# Fitting a nanobody to a Tat pathway signal sequence domain protein

How can a binder cover hydrophobic side chains without stranding the polar groups beside them? This site on an alphaproteobacterial Tat pathway signal sequence domain protein consists mostly of strands, where valines and leucines mix with acids and amides that need partners when they lose water.

Target sequence: MLTRLSPYSPLSFALALFASATSSQAQDAAADVMLELNRVDQIDTACRLTFMARNGLAEDIGSFALETVLIDAEGRVAQLTVFDFGALPAGTPRVRQFDLAELRCDTLGRVLINGVAECAGPVDCAERLRFETRTELELIG

Starting nanobody: EVQLVESGGGLVQAGESLRLSCAASGSTDNIRITGWYRQPPGKQREGVAAITSDGKTYYAESVKGRFAISKANAKNTVYLQMNSLRPEDTAVYYCKVVQLRSDYWGQGTQVTVSS

In silico complex, binder last:
Amino acid sequence: MLTRLSPYSPLSFALALFASATSSQAQDAAADVMLELNRVDQIDTACRLTFMARNGLAEDIGSFALETVLIDAEGRVAQLTVFDFGALPAGTPRVRQFDLAELRCDTLGRVLINGVAECAGPVDCAERLRFETRTELELIG
Amino acid sequence: EVQLVESGGGLVQAGESLRLSCAASGSTDNIRITGWYRQPPGKQREGVAAITSDGKTYYAESVKGRFAISKANAKNTVYLQMNSLRPEDTAVYYCKVVQLRSDYWGQGTQVTVSS
């Protein structure tokens, strides 16, 4: 009498359920839109800001634009503008440059992201923004 | 295209008031920020005040409490009320309009404050 002495009869499949749960939690913790102020360069009379933007959300951003306040080293408002990053596909880093006309870079102290002017797709873009800088300028929101 | 017409500049005595107007025409539907900048004699242009499409306002520290920016949406016009004027407020004042992908500047209006 050959019984079904399958080596899987203790049912090792219980382990698979725990692996699925951990994967979900790790992905949720990484979901943000990262903005890094990467370089600042004086180009003639304009100050050029170079950003690296990474959309870490699950959804593509079809159009992304930020109301931005430029603040000088003495804490004065130097300029208000909109930085249009364009499309930010999910997971793909993008480099964007913005020239601030008639502005000396060495007078700036910080870049304040005042709000989201446009974010086509995701509904909670502002809550998901994260800021970094590789420059002497602060980038805050 | 957006066209800007500034008005309301002039010569005043210290302590007096002026109101500047910036009237926008053309493709005005998507203006995000309207701002006032000034260029004092022999100095670089500097920001004075700005207003966003949702009505938030921003001021340079040197004018906070003395100047007030406002808008009349039905007229596509932004105002700068300048109170308690000082000689150091003497400058050419420029209006700037910021849209999603473009900026426009006015030609400027002179403000002169004598002591």

Every structure and outcome here comes from computation, not measurement. Numbering runs sequentially along each chain rather than following an antibody scheme, and residues belong to the binder unless marked as the target's. Each mutant is built on the best design so far, called the reference.

1. How does L100->H compare with the starting reference in predicted affinity? It falls short. Neither leucine nor histidine at this CDR3 position yields a reliable placement on the target, so contacts cannot explain the decline.

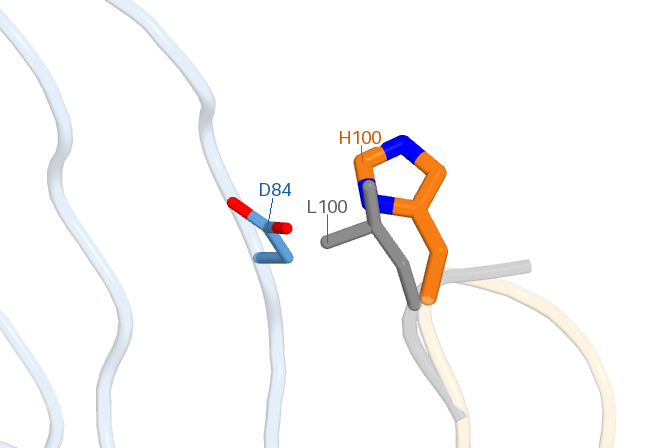
L100->H near target D84, with the old binder laid onto the new pose, the old side chain gray, the new one orange and the target's residues blue. Throughout, dashed lines are the polar contacts of just the one model drawn; the text counts only contacts that most of the models share.

2. Does I33->L improve predicted binding? Yes, greatly, and this mutant becomes the reference. With isoleucine at this CDR1 position the binder has no dependable pose, whereas leucine settles against target L80 and T81. The two are isomers, so the gain probably reflects shape: leucine branches one carbon farther from the backbone.

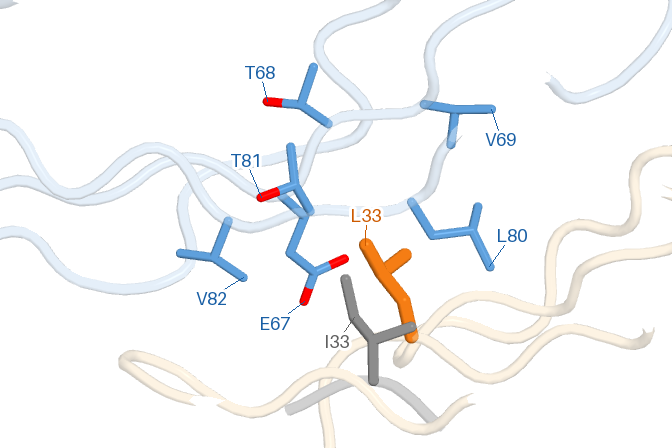
I33->L beside target L80, T81 and V82.

3. Is the mutant with R32->F, Y58->T and R101->N predicted to be the better binder? No, it is predicted far worse. In CDR1, F32 keeps arginine's packing against target E67, V82 and A117 but loses the hydrogen bond to the last one's backbone. In CDR2, T58 still bonds to target N114 but gives up tyrosine's contact with target V69 and L112. In CDR3, N101 forfeits salt bridges to target D84 and E118. Any of these losses could matter.

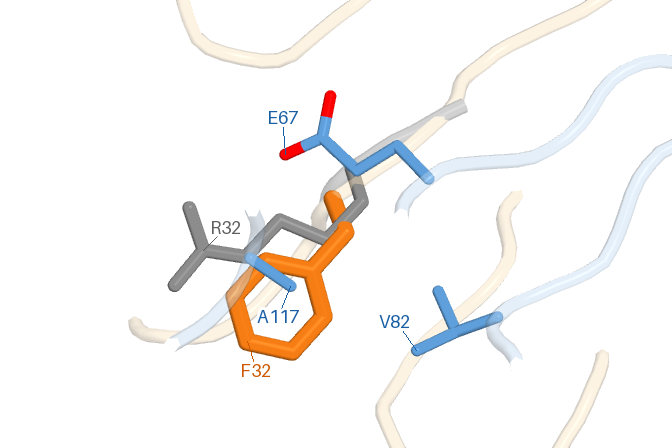
R32->F beside target E67, V82 and A117.

4. Should we expect L33->F, D54->L and Y59->E to leave binding intact? No, expect a large change for the worse. F33 keeps target T81 but trades target L80 for target E67 and V82. In CDR2, L54 removes an acid near target E67 but loses a hydrogen bond to target N114, and E59 drops a faint contact with target G75. S53 also stops bonding to target E67. The swaps' effects cannot be separated here.

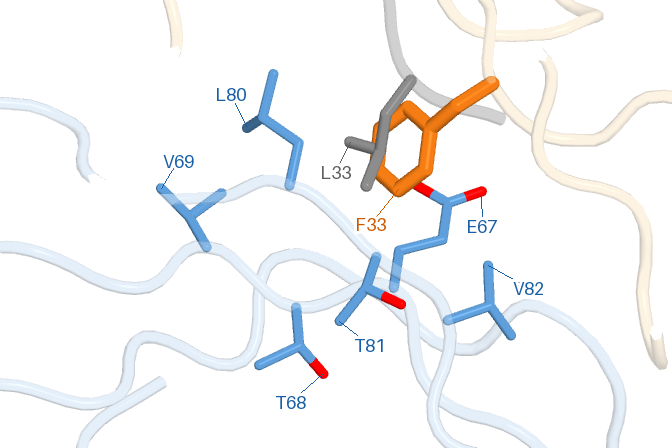
L33->F among target E67, L80, T81 and V82.

5. Do T52->N, K56->R and R101->V help or harm predicted binding? They harm it badly. In the reference, CDR2's T52 packs against and hydrogen-bonds to target N114, which K56 grazes, while R101 pairs with target D84 and E118. Valine cannot form those salt bridges, but the mutant has no trustworthy pose in which to trace the cause.

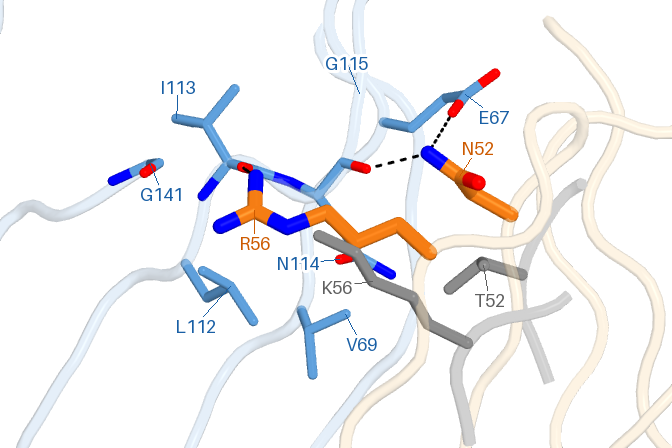
K56->R and T52->N near target E67, V69 and N114.

6. How does the mutant with L33->I, T52->A and G55->D compare in modelled affinity? It falls short of the reference. I33 keeps target L80 but exchanges target T81 for target E67. Lacking threonine's hydroxyl, A52 loses the bond to target N114 and only brushes the surface. Position 55 in CDR2 makes no lasting contact either way, and E46 loses its salt bridge to target R76. Undoing the second mutant's swap plausibly contributes.

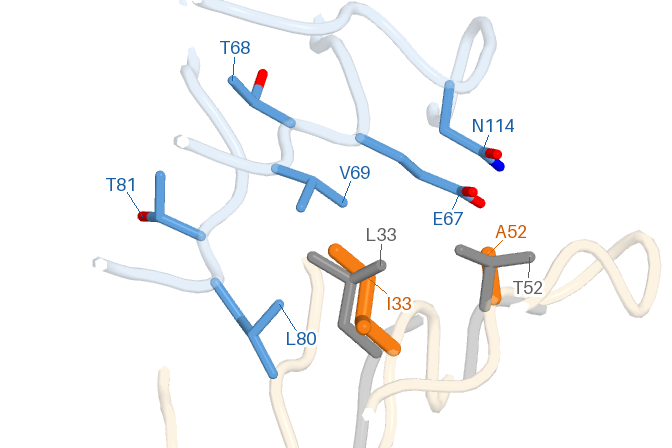
L33->I and T52->A with target E67, L80, T81 and N114.

7. Does D54->E improve computed binding? No, it declines. The longer acid still sits near the like charge of target E67 but loses aspartate's hydrogen bond to target N114, and S53 loses its bond to target E67. The swap seems to keep the repulsion while removing what offsets it.

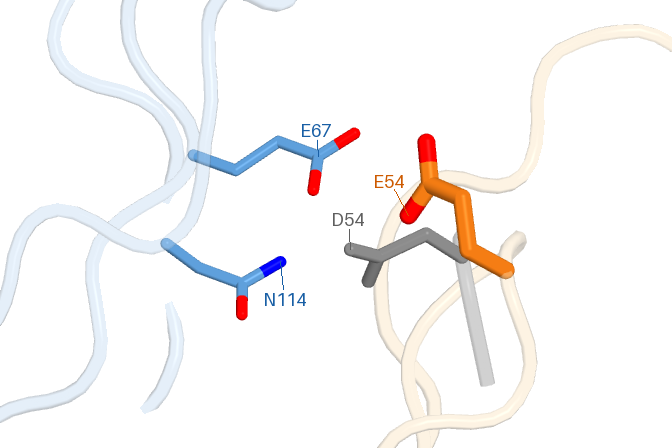
D54->E beside target E67 and N114.

8. Is L33->E predicted to give the better binder? No, a far worse one. Leucine rests on target L80 and T81, but with glutamate no convincing pose emerges. Burying a carboxylate against a leucine would probably cost hydration with little in return.

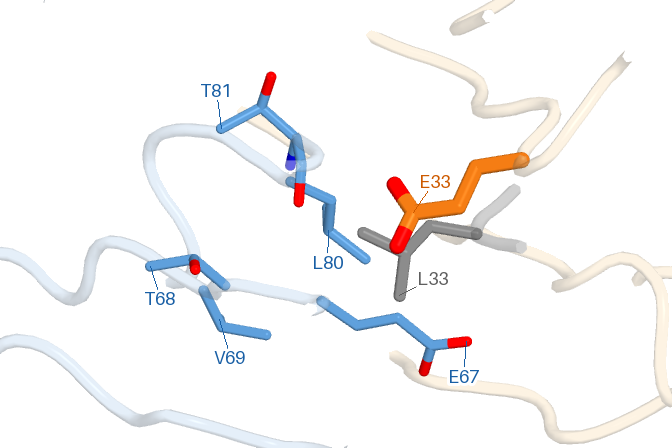
L33->E near target E67, L80 and T81.

9. Should we expect A50->L to leave binding intact or change it? Expect a change, much for the worse. Alanine at this CDR2 position touches target L80. Leucine adds target V69, and Y37 gains contact with target L80, but E46 loses its salt bridge to target R76 and T52 its packing on target N114. Although D54 also escapes target E67, the added bulk seems to disturb the overall fit.

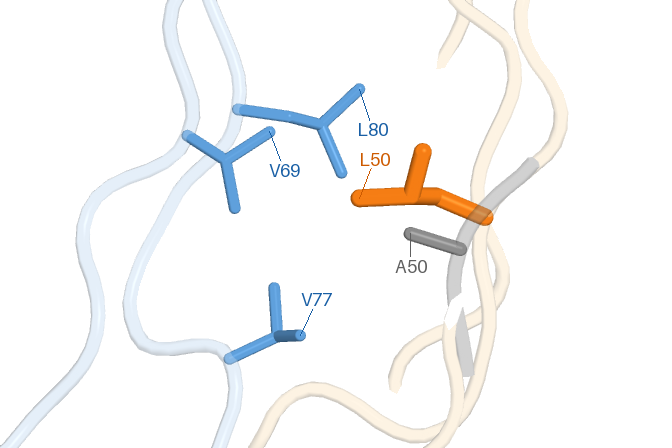
A50->L beside target V69, V77 and L80.

10. Does T52->Y help or harm predicted binding? It helps, and Y52 joins the reference. Where threonine holds target N114, tyrosine lies against target E67 and V82, and the pose shifts. R32 gives up target E67 and A117 for a salt bridge with target D84, K56 pairs with target E67, and Y37 meets target L80. The gain may owe as much to this rearrangement as to the ring's broad face.

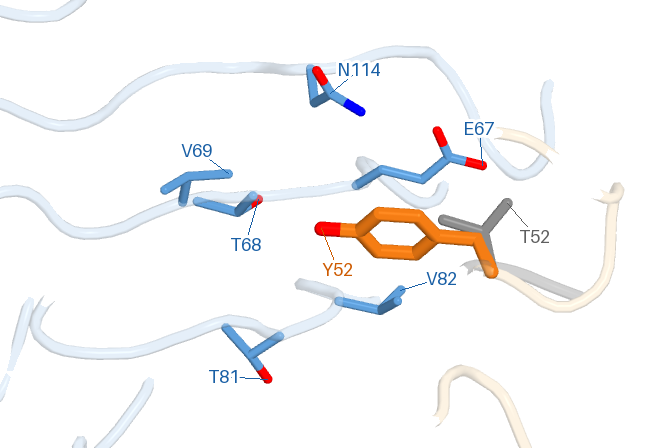
T52->Y near target E67, V82 and N114, with the old binder laid onto the new pose.

11. How does Y52->H compare in predicted affinity? It falls far short of the reference. Tyrosine covers target E67 and V82, whereas histidine leaves the binder's placement uncertain. A smaller, more polar ring apparently cannot do the same job.

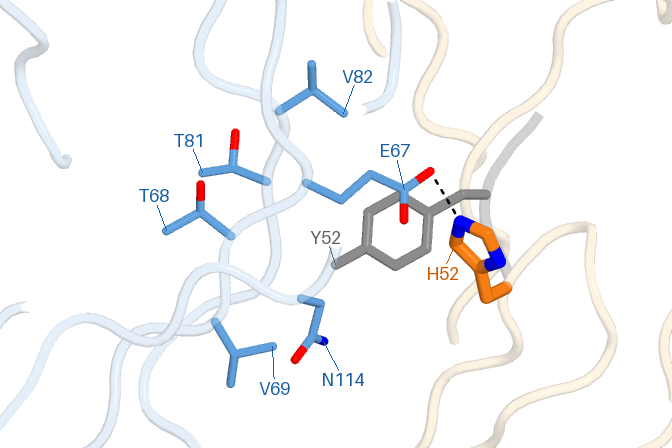
Y52->H beside target E67, T68 and V82.

12. Does K56->L improve modelled binding? No, it declines. Leucine still touches target E67 and adds target N114, but cannot keep lysine's salt bridge. New hydrogen bonds, from Q44 to target R76 and from Y52 to the backbone of target T81, do not compensate. The target's acid probably prefers a polar partner.

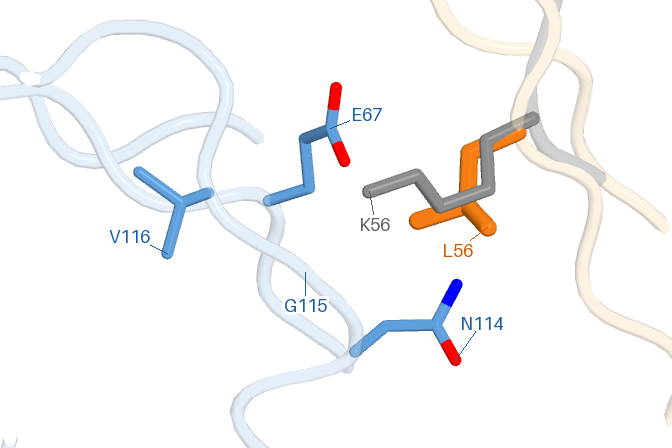
K56->L beside target E67 and N114.

13. Is D54->E predicted to give the better binder now that Y52 is present? No, it is predicted comparable, and the reference stands. Either acid lies near target E67. In this pose aspartate has no bond to target N114 to lose, which may explain the contrast with the seventh mutant.

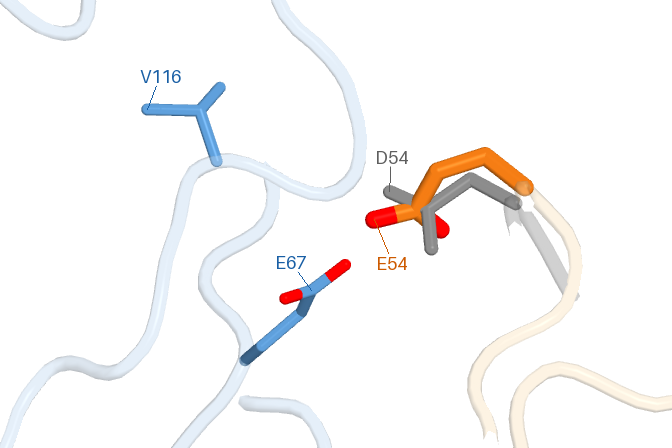
D54->E near target E67 and V116.

14. Should we expect L33->F alone to leave binding intact? No, expect it to become far worse. Leucine's fit against target L80 and T81 gives way to an uncertain pose. Phenylalanine is hydrophobic too, so its size or rigid shape is the likely problem.

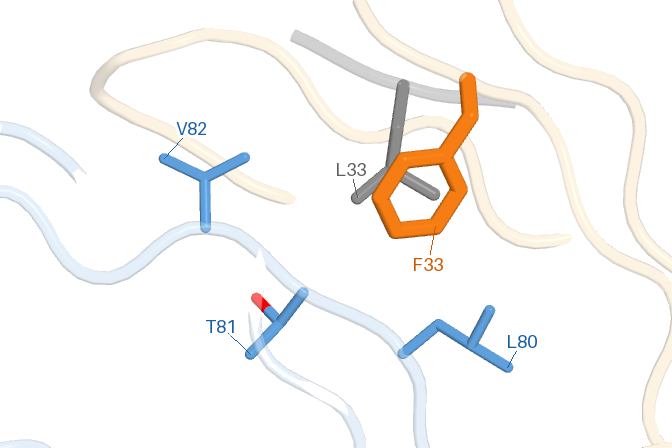
L33->F beside target L80, T81 and V82.

15. Do D54->G, G55->D and K56->N help or harm computed binding? They help, and all three enter the reference. G54 removes the negative charge beside target E67, and D55, like the glycine it replaces, makes no lasting contact. N56 still lies against target E67, with a hydrogen bond replacing lysine's salt bridge. Easing repulsion while keeping a polar partner is a plausible explanation, though no swap is isolated.

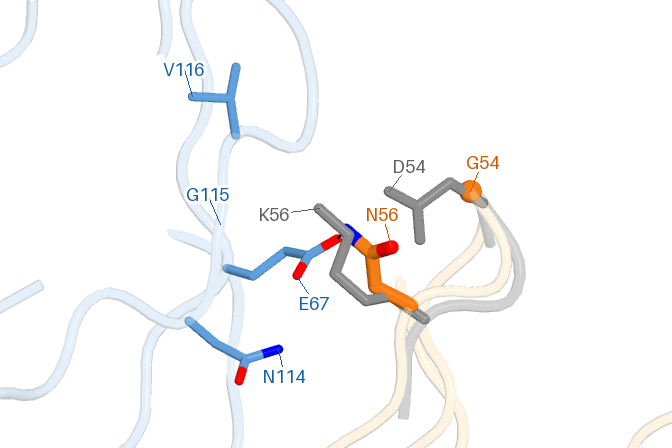
K56->N and D54->G near target E67, N114 and V116.

16. How does the mutant with R32->K, L33->H and T57->I compare in predicted affinity? It falls far short. In the reference, R32 engages target V82 and D84, L33 rests on target L80 and T81, and the backbone of CDR2's T57 bonds to target N114. The mutant cannot be placed reliably. H33 is a suspect, given that position's sensitivity, but the other swaps may contribute.

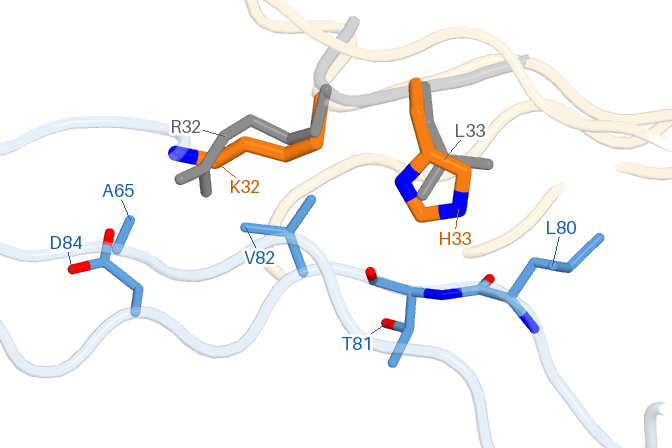
L33->H and R32->K near target L80, V82 and D84, with the mutant laid onto the earlier design's pose.

17. Do Y52->T, N56->K and S102->K improve predicted binding? No, it declines sharply. T52 touches target N114 instead of target E67 and V82, and lacks the bond that tyrosine now makes to the backbone of target T68. K56 only grazes target N114, giving up asparagine's hold on target E67. Position 102 in CDR3 stays unengaged. As the pose shifts, R32 returns from target D84 to target E67 and A117, T57 releases target N114, and Y58 leaves target V77. This resembles the tenth mutant in reverse, implicating position 52 without isolating it.

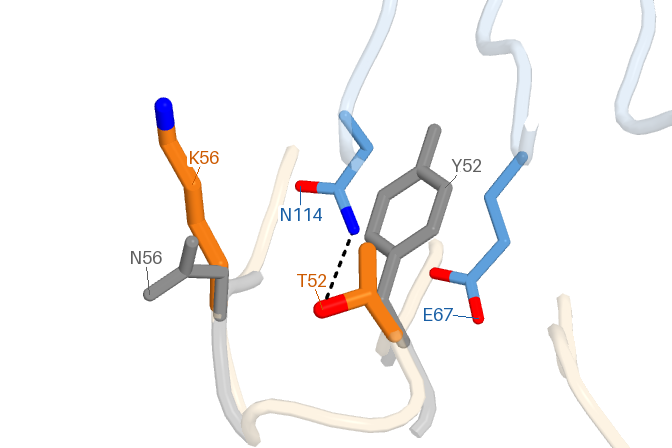
Y52->T and N56->K near target E67 and N114, with the old binder laid onto the new pose.

18. Is A50->M predicted to give the better binder? No, a far worse one. Alanine fits against target L80, while methionine yields no dependable pose. Together with the leucine result, this suggests there is little room here, even for a flexible side chain.

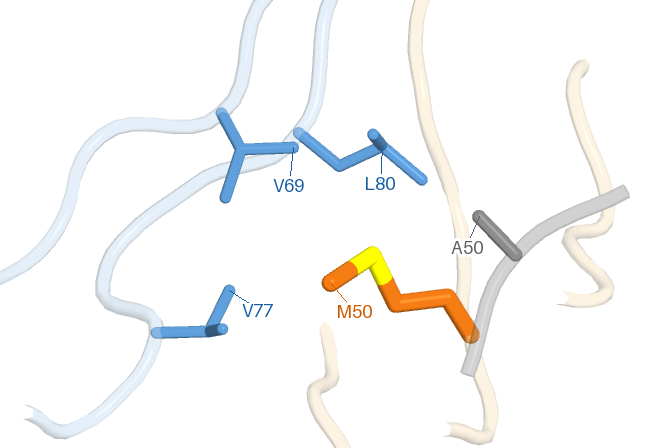
A50->M beside target V69, V77 and L80.

The best design is the fifteenth mutant, carrying I33->L, T52->Y, D54->G, G55->D and K56->N. It is predicted to bind far better than the start, with a confidently modelled interface.

Final sequence: EVQLVESGGGLVQAGESLRLSCAASGSTDNIRLTGWYRQPPGKQREGVAAIYSGDNTYYAESVKGRFAISKANAKNTVYLQMNSLRPEDTAVYYCKVVQLRSDYWGQGTQVTVSS

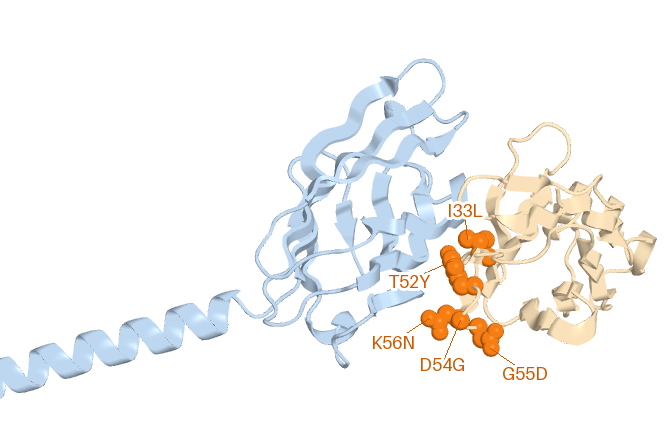
The final complex, with the target pale blue, the binder pale orange and side chains that differ from the start as orange spheres.

What does this target want? The predictions favor closely fitted packing around target L80, with leucine at 33 and a small alanine at 50. Framework Y37 touches the same target residue and bonds to its backbone, while Y58 spreads across target V69, V77, L80, L112 and N114. At 52 they favor tyrosine, which covers target E67 and V82 and bonds to the backbone of target T68.

Around this patch, the favored design gives polar groups partners. R32 pairs with target D84, N56 bonds to target E67, and the backbones of G47 and T57 bond to target V77 and N114, respectively. The predictions argue against isoleucine, an acid or a ring at 33, bulk at 50, threonine or histidine at 52, and leucine at 56. More tentatively, they favor keeping negative charge away from target E67.